The starting design was an 87-residue helical minibinder modelled against a carboxypeptidase regulatory-like domain-containing protein from Planctomycetaceae. Its second helix lay across the target's strands, flanked by contacts from the first and third. All structures and binding effects described here were computed, and none was measured.

Target: MSNRYIICSCLLLLTGCGQASDGMALTPVSGTINYQGEPIQEGVIRLIPQTGNSAPARTAQINAGNYQFTDRSAVKPGTYQVKISAYQGETGLPGDQPGGSSSSRKQYLPEQFNTKSTIEPITIPPDSDPIQHDFHLQ

Starting binder: QVKISSEMFYTPYFKLIKVFIKKEGEEESEEEKFEIEDEIILQFEKLWNKLSDSQLLEFLIKIAKKLAEKYGDEEVKKIYEYLKKLQ

A model of the two together, with the target as the first chain:
Amino acid sequence: MSNRYIICSCLLLLTGCGQASDGMALTPVSGTINYQGEPIQEGVIRLIPQTGNSAPARTAQINAGNYQFTDRSAVKPGTYQVKISAYQGETGLPGDQPGGSSSSRKQYLPEQFNTKSTIEPITIPPDSDPIQHDFHLQ
Amino acid sequence: QVKISSEMFYTPYFKLIKVFIKKEGEEESEEEKFEIEDEIILQFEKLWNKLSDSQLLEFLIKIAKKLAEKYGDEEVKKIYEYLKKLQ
Repeated sequence: MSNRYIICSCLLLLTGCGQASDGMALTPVSGTINYQGEPIQEGVIRLIPQTGNSAPARTAQINAGNYQFTDRSAVKPGTYQVKISAYQGETGLPGDQPGGSSSSRKQYLPEQFNTKSTIEPITIPPDSDPIQHDFHLQ
Repeated sequence: QVKISSEMFYTPYFKLIKVFIKKEGEEESEEEKFEIEDEIILQFEKLWNKLSDSQLLEFLIKIAKKLAEKYGDEEVKKIYEYLKKLQ
């Protein structure tokens, strides 16, 4: 009797703690990004909360036309401004010259996709299944 | 004691980047500042997936401490104190 009572009390604490401590569920978001039909090989995508959205901003690397906001970087519900930058050039040898070849990279997307972004905002609904969203920049 | 989530790291991290760019990039154009910010983000993403939550917190505390010492910035000092409380 006492062992069952202690075990049941521990289980109730675990369930209560898990439910009571959680905020809104985070949504994984992923997809592809191309510019004029060409996959962006290396770049950065930023999700910046719009006014009235208290969620944190999110960033992800673009690699071979793919991006993902998963696990630690999954996205809270809300509407986000999107900023995308892309770079061309070599990053240098792996681990050898971390400032060398990468310092020669050039951002090549027009400002309308990054510093003065007019990309259509993305809206993440609450309690959403994972979202795949592709960006086709012209 | 304190629940740690990715949300707790991104907000302080971006604030630290903004202060750094403001102090070091005063003479740079908005486009150049954006490119510098991207470079920092790309390097952070490499670390983000390799470090545990406690390691990330310790890393951010070290950055905030160095920036507070270098610039004496009150916002950075507040961020440093916030991060220390999470430890």

Along helix 2, binder Phe34, Glu37, Asp38 and Ile41 surrounded target Arg46, while Leu42 rested on target Val44 and Gln61. Helix 1 met the target from Pro56 to Thr59, and binder Trp48, Leu51, Asp53 and Leu56 gathered at target Arg72. Every mutation was made in the binder and judged against the baseline, the best design up to that point.

## Mutant 1: Phe34Ser+Leu42Tyr

Phe34 had packed against target Arg46, Lys83, Asn114 and Thr115, and Leu42 against Val44 and Gln61. The variant was predicted to lose much of its affinity. No reliable binding mode emerged; a lost ring, added bulk or both may have been responsible.

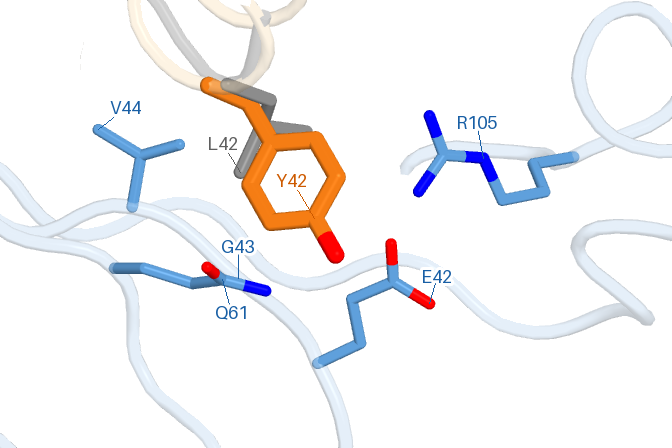
Leu42Tyr overlaid on the baseline pose near target Val44 and Gln61, with the old side chain gray, the new orange and target residues blue. Dashes in these pictures mark polar contacts in a single prediction; only those that persist from model to model count as bonds in the text.

## Mutant 2: Tyr10His+Glu37Asp+Asp38Tyr

Tyr10 had leaned on target Arg58, and both acids had formed salt bridges with target Arg46. The computed outlook was strongly negative. The binder found no convincing placement, possibly because both bridges were disturbed at once.

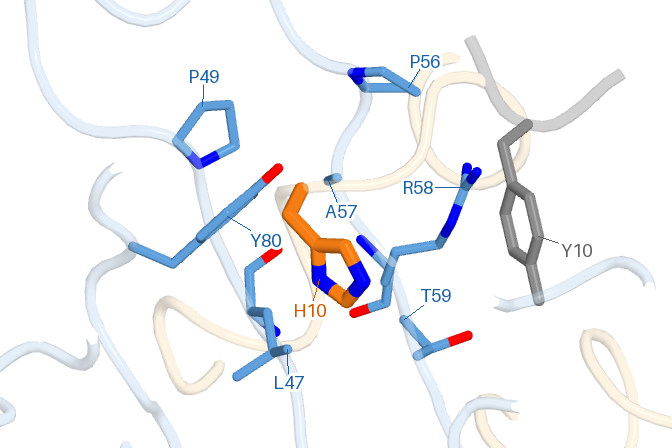
Tyr10His overlaid on the baseline pose beside target Pro56 to Thr59.

## Mutant 3: Lys3Arg+Phe14Arg

Lys3, in a loop, had no steady partner, while Phe14 in helix 1 covered target Ala57 and Thr59. Together the mutations shifted predicted binding unfavorably. The pose became uncertain, perhaps because a positive charge at 14 suited this arginine-rich surface poorly.

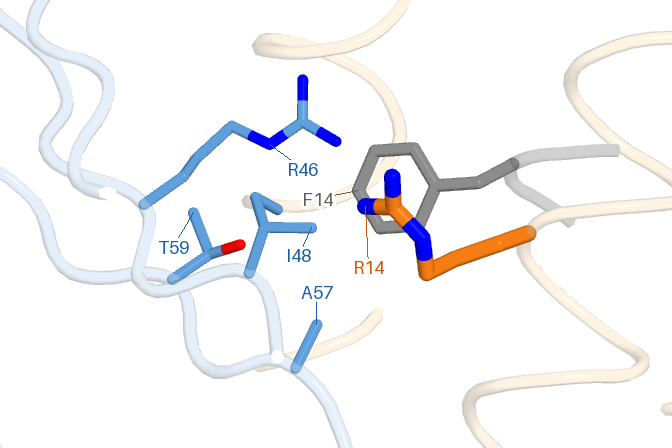
Phe14Arg with target Arg46, Ile48, Ala57 and Thr59.

## Mutant 4: Ser6Pro

Ser6, near the start of helix 1, had only grazed target Arg58 and Arg72. Proline appeared beneficial to modelled binding and entered the baseline. The binder shifted, and Pro6 packed against target Arg72. Proline often fits a helix's first turn, where its ring may have supplied both rigidity and nonpolar contact.

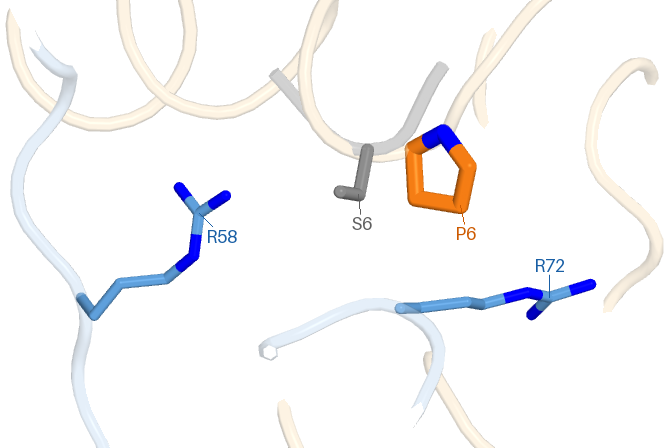
Ser6Pro with target Arg58 and Arg72.

## Mutant 5: Glu7Pro+Phe14Met+Ser52Ile

Glu7 had paired with target Lys76, Phe14 had covered Ala57 and Thr59, and Ser52 had brushed Arg72. The predicted verdict was impairment. In a shifted pose, Pro7 met target Pro56 but could form no salt bridge, Met14 lacked a steady partner, and Ile52 remained peripheral. Binder Tyr10 also left target Arg58, and Glu45 lost its hydrogen bond to target Thr59, suggesting a distributed cost.

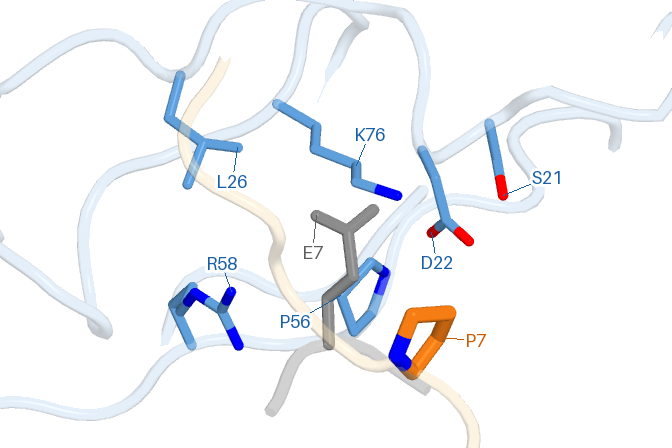
Glu7Pro with target Pro56, Arg58 and Lys76.

## Mutant 6: Tyr10Arg+Phe14Val

Tyr10 had packed on target Pro56, Arg58 and Ser73, and Phe14 on Ala57 and Thr59. Modelled engagement was severely impaired. No dependable pose remained; charge repulsion from target Arg58 was one possible cause, inseparable here from the change at 14.

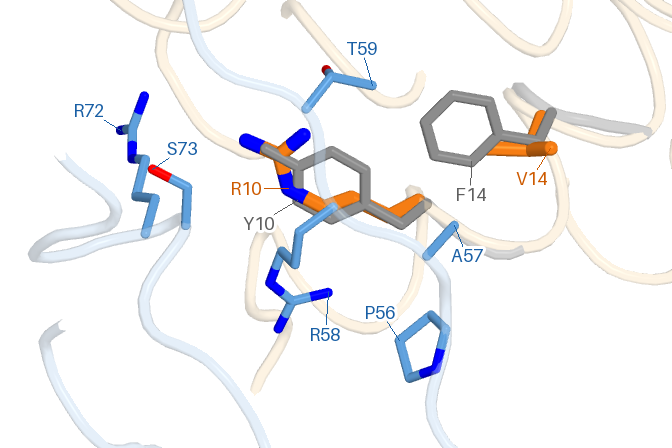
Tyr10Arg+Phe14Val overlaid on the baseline pose near target Pro56 to Thr59.

## Mutant 7: Asp38Tyr

Asp38 had formed a salt bridge with target Arg46, hydrogen-bonded to Ser85 and Tyr87, and packed against Val44 and Tyr87. The variant was predicted to lose affinity sharply. It had no reliable pose, presumably because a large neutral ring could not replace a compact carboxylate in this polar network.

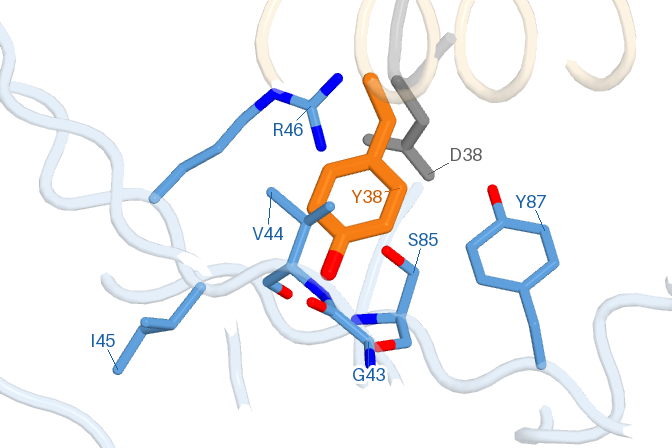
Asp38Tyr overlaid on the baseline pose among target Val44, Arg46, Ser85 and Tyr87.

## Mutant 8: Phe34Asn

Phe34 had nestled among target Arg46, Lys83, Asn114 and Thr115. The predicted outlook was very poor. The complex could not be placed with confidence. Arginine and lysine offer long aliphatic stems to an aromatic ring, and a small amide probably covered too little of them.

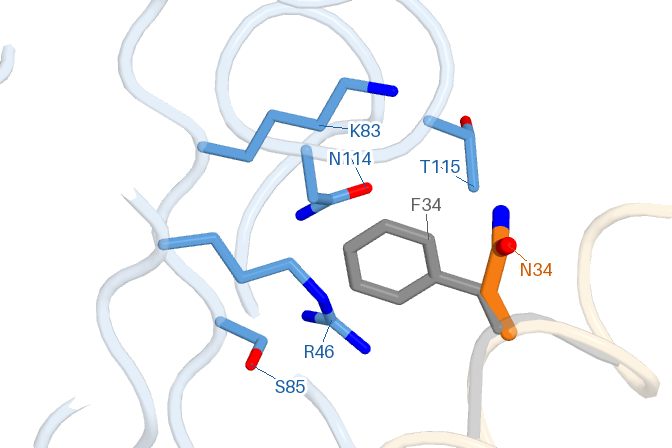
Phe34Asn overlaid on the baseline pose near target Arg46, Lys83, Asn114 and Thr115.

## Mutant 9: Glu37Asp

Glu37 had formed a salt bridge with target Arg46. Placed in the baseline, aspartate shifted computed binding far in the unfavorable direction. No credible pose survived. Since the charge was unchanged, the likely problem was reach, although aspartate also supports helices less well.

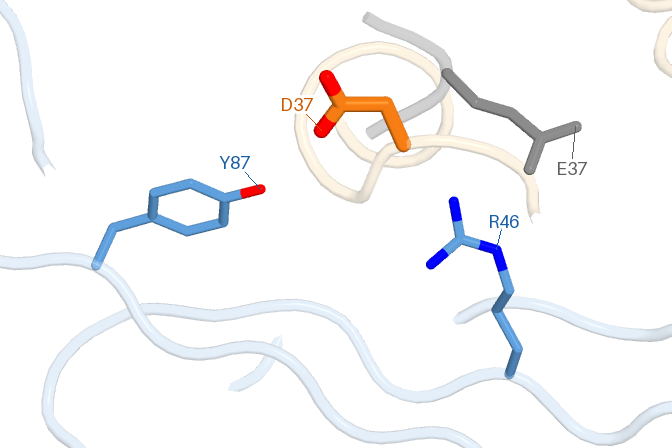
Glu37Asp overlaid on the baseline pose with target Arg46 and Tyr87.

## Mutant 10: Glu32Gln+Ile41Leu

In helix 2, Glu32 had no steady partner and Ile41 rested on target Thr59. The pair appeared beneficial to predicted binding and was carried forward. Gln32 stayed free, while Leu41 reached both target Arg46 and Thr59. Elsewhere, binder Tyr10, Glu35 and Leu42 gained packing on target Ala57, Tyr87 and Thr59, respectively, while Phe14 and Glu45 lost contacts with Thr59. Leucine's shape may have fitted better, though neither mutation was tested alone.

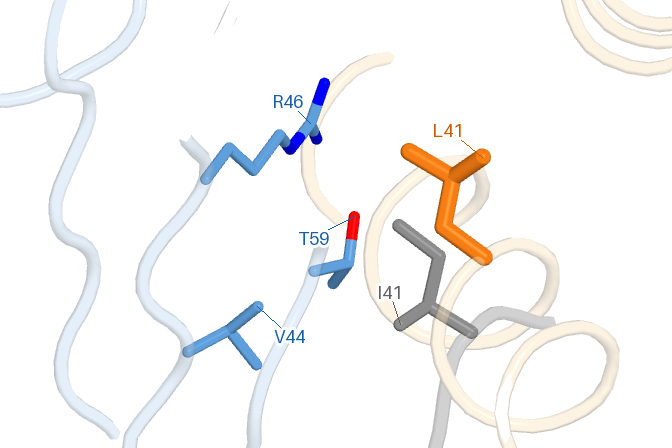
Ile41Leu with target Val44, Arg46 and Thr59.

## Mutant 11: Phe20Tyr+Glu35Ile

Phe20 in helix 1 had no steady target contact, and Glu35 lay against target Tyr87 and Gln107. The computed verdict was severe impairment. No trustworthy pose was found, and the contacts did not explain why.

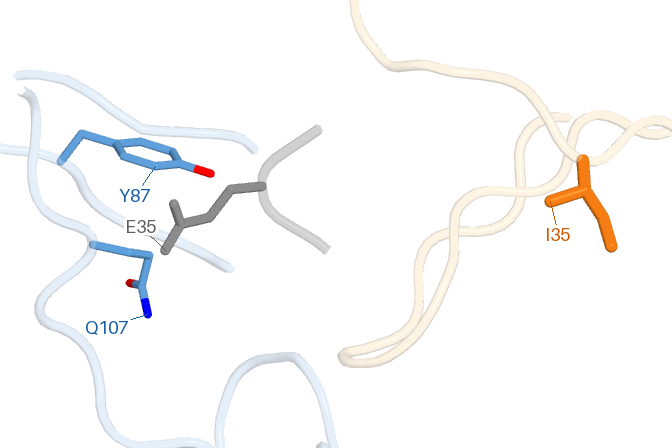
Glu35Ile overlaid on the baseline pose with target Tyr87 and Gln107.

## Mutant 12: Tyr10Gln+Asn49Gln

Tyr10 had packed on target Pro56 and Ala57, and Asn49 had hydrogen-bonded to Ser73. Modelled engagement was essentially preserved, and the baseline stood. Gln10 still touched target Pro56 and Gln49 kept the hydrogen bond, suggesting that the ring at 10 was dispensable here.

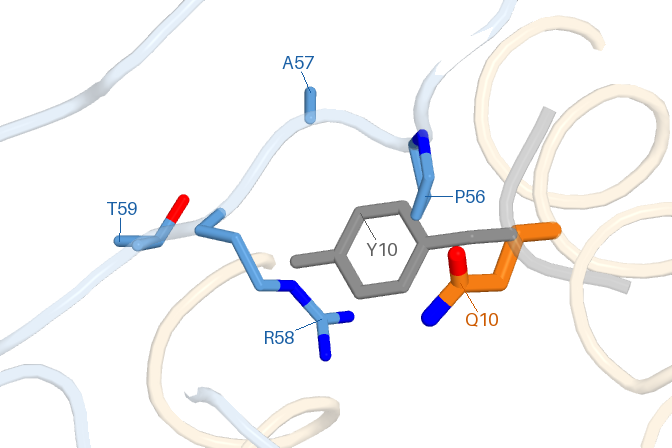
Tyr10Gln beside target Pro56 to Thr59.

## Mutant 13: Tyr10Ser+Phe14Gln+Glu35Ile

Tyr10 had covered target Pro56 and Ala57, Phe14 by now lacked a steady partner, and Glu35 lay on target Tyr87 and Gln107. The variant was predicted to gain affinity and became the baseline. In a shifted pose, Ser10 retained target Pro56, Gln14 grazed Ala57, and Ile35 packed on Tyr87 and Gln107. Smaller side chains on helix 1 may have let the binder settle, or isoleucine may have suited the tyrosine ring. Ile35 was evidently tolerated here, which cast suspicion on Phe20Tyr or the different background in mutant 11.

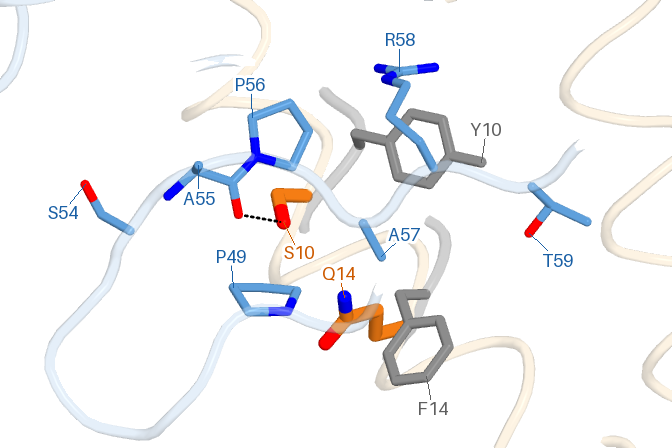
Tyr10Ser+Phe14Gln beside target Ser54 to Thr59.

## Mutant 14: Glu31Asp+Phe34Asn+Ile36Ala

Glu31 and Ile36 had no steady partners, whereas Phe34 packed on target Arg46, Lys83, Asn114 and Thr115 and made a backbone hydrogen bond to Arg46. The computed outlook was negative. The binder moved, Asn34 merely brushed target Tyr87 and Thr115, and Asp31 and Ala36 remained free. Binder Asn49 gained a hydrogen bond to the target Arg72 backbone, but Glu37 stopped packing on Arg46. Given mutant 8, the missing ring was the likeliest cause.

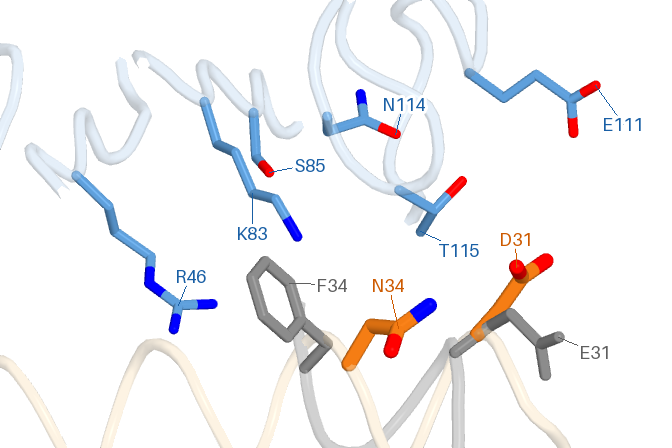
Glu31Asp+Phe34Asn with target Arg46, Lys83, Asn114 and Thr115.

## Mutant 15: Phe34Asn+Asn49Gln

Phe34 had occupied the same site at target Arg46, and Asn49 had hydrogen-bonded to Ser73. The pair shifted predicted binding unfavorably. The pose changed, and Gln49 added bonds to the backbone of target Thr70 and Arg72, with further new contacts from binder Glu7, Trp48 and Leu51. However, Asn34 hardly touched the target, and both Glu37's packing and Asp38's salt bridge at target Arg46 disappeared. Gains elsewhere apparently could not repay that loss.

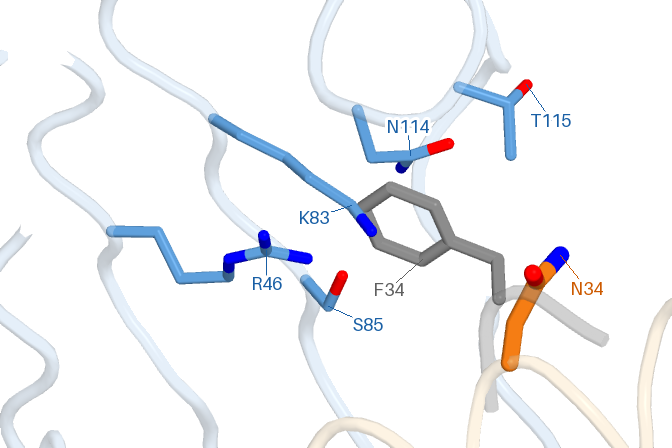
Phe34Asn with target Arg46, Lys83, Asn114 and Thr115.

## Mutant 16: Phe9Gln

Phe9 in helix 1 had made no steady target contact. The mutation appeared detrimental to modelled binding. Gln9 was equally detached, although the pose shifted and binder Leu51 gained a backbone hydrogen bond to target Arg72. Contacts did not account for the decline; the ring may have supported the binder's own fold.

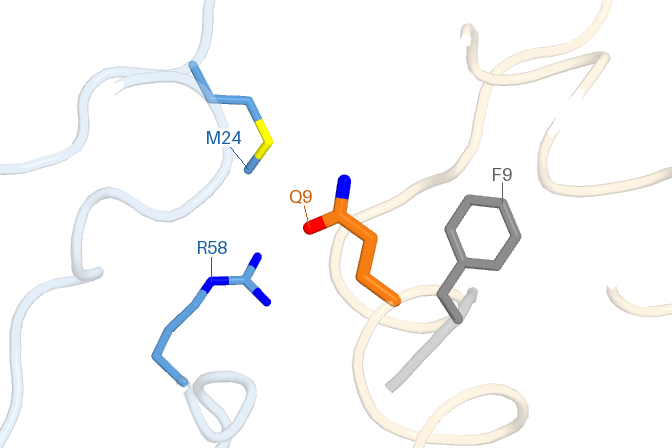
Phe9Gln near target Met24 and Arg58, with the old binder overlaid on the new pose.

## Mutant 17: Glu28Tyr+Ser54Lys

Neither Glu28, in a loop, nor Ser54, in helix 3, had a steady partner. The predicted verdict was little change, and the baseline stood. The pose shifted, but both new residues stayed off the interface, which probably explained the tolerance.

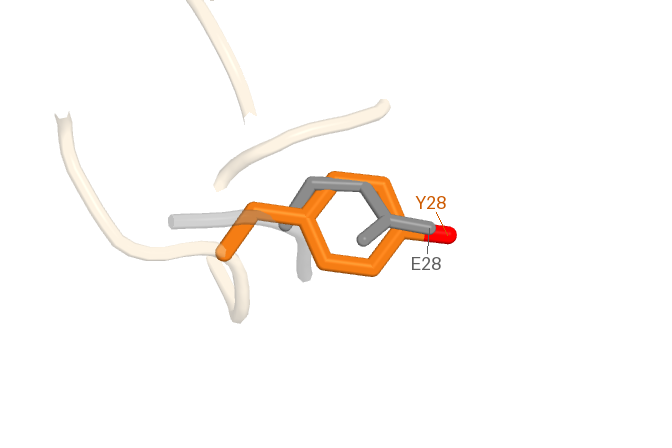
Glu28Tyr, with no target residue close enough to be drawn.

## Mutant 18: Ser10Leu+Leu42Ser

Ser10 had touched target Pro56, and Leu42 had spanned Val44, Thr59, Ala60 and Gln61. Computed engagement was about the same, and the pair was not adopted. In a shifted pose, Ser42 kept only faint contacts, while Leu10 covered target Pro56 and Arg58. Binder Glu7 and Gln14 gained contacts, whereas Glu45 and Trp48 stopped packing on target Arg58. Gains on helix 1 may have offset losses on helix 2.

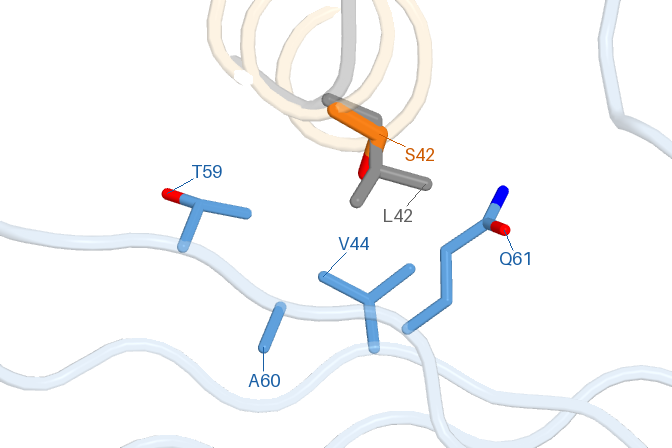
Leu42Ser with target Val44, Thr59, Ala60 and Gln61.

## What the predictions favored

The best design was mutant 13, carrying Ser6Pro+Tyr10Ser+Phe14Gln+Glu32Gln+Glu35Ile+Ile41Leu. It was predicted to bind far better than the start, with a confidently modelled interface.

Final binder: QVKISPEMFSTPYQKLIKVFIKKEGEEESEEQKFIIEDEILLQFEKLWNKLSDSQLLEFLIKIAKKLAEKYGDEEVKKIYEYLKKLQ

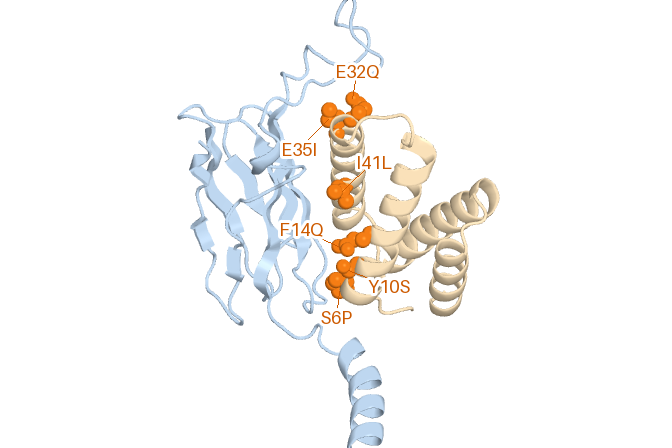
The final complex, with the target pale blue, the binder pale orange and side chains that differ from the start as orange spheres.

Above all, the predictions favored a helix fitted around target Arg46: an aromatic ring at binder position 34, a full-length glutamate at 37, and a compact aspartate at 38 that also bonded to target Ser85 and Tyr87. The best design extended this patch with nonpolar side chains at 35, 41 and 42, though their separate contributions were unresolved. Around it, binder Glu7, Glu39, Glu45 and Asp53 paired with target Lys76, Arg105, Arg58 and Arg72, respectively, while Trp48 packed on the last two arginines and Asn49 bonded to target Ser73.

On helix 1, the models favored proline at 6 and accepted small or neutral polar residues at 10 and 14 in the later backgrounds. Arginine at either of those two positions occurred only in poorer combinations. The clearest things to avoid were a small polar residue at 34, a shortened acid at 37, a bulky ring at 38, and replacing Phe9 merely because it made no steady target contact.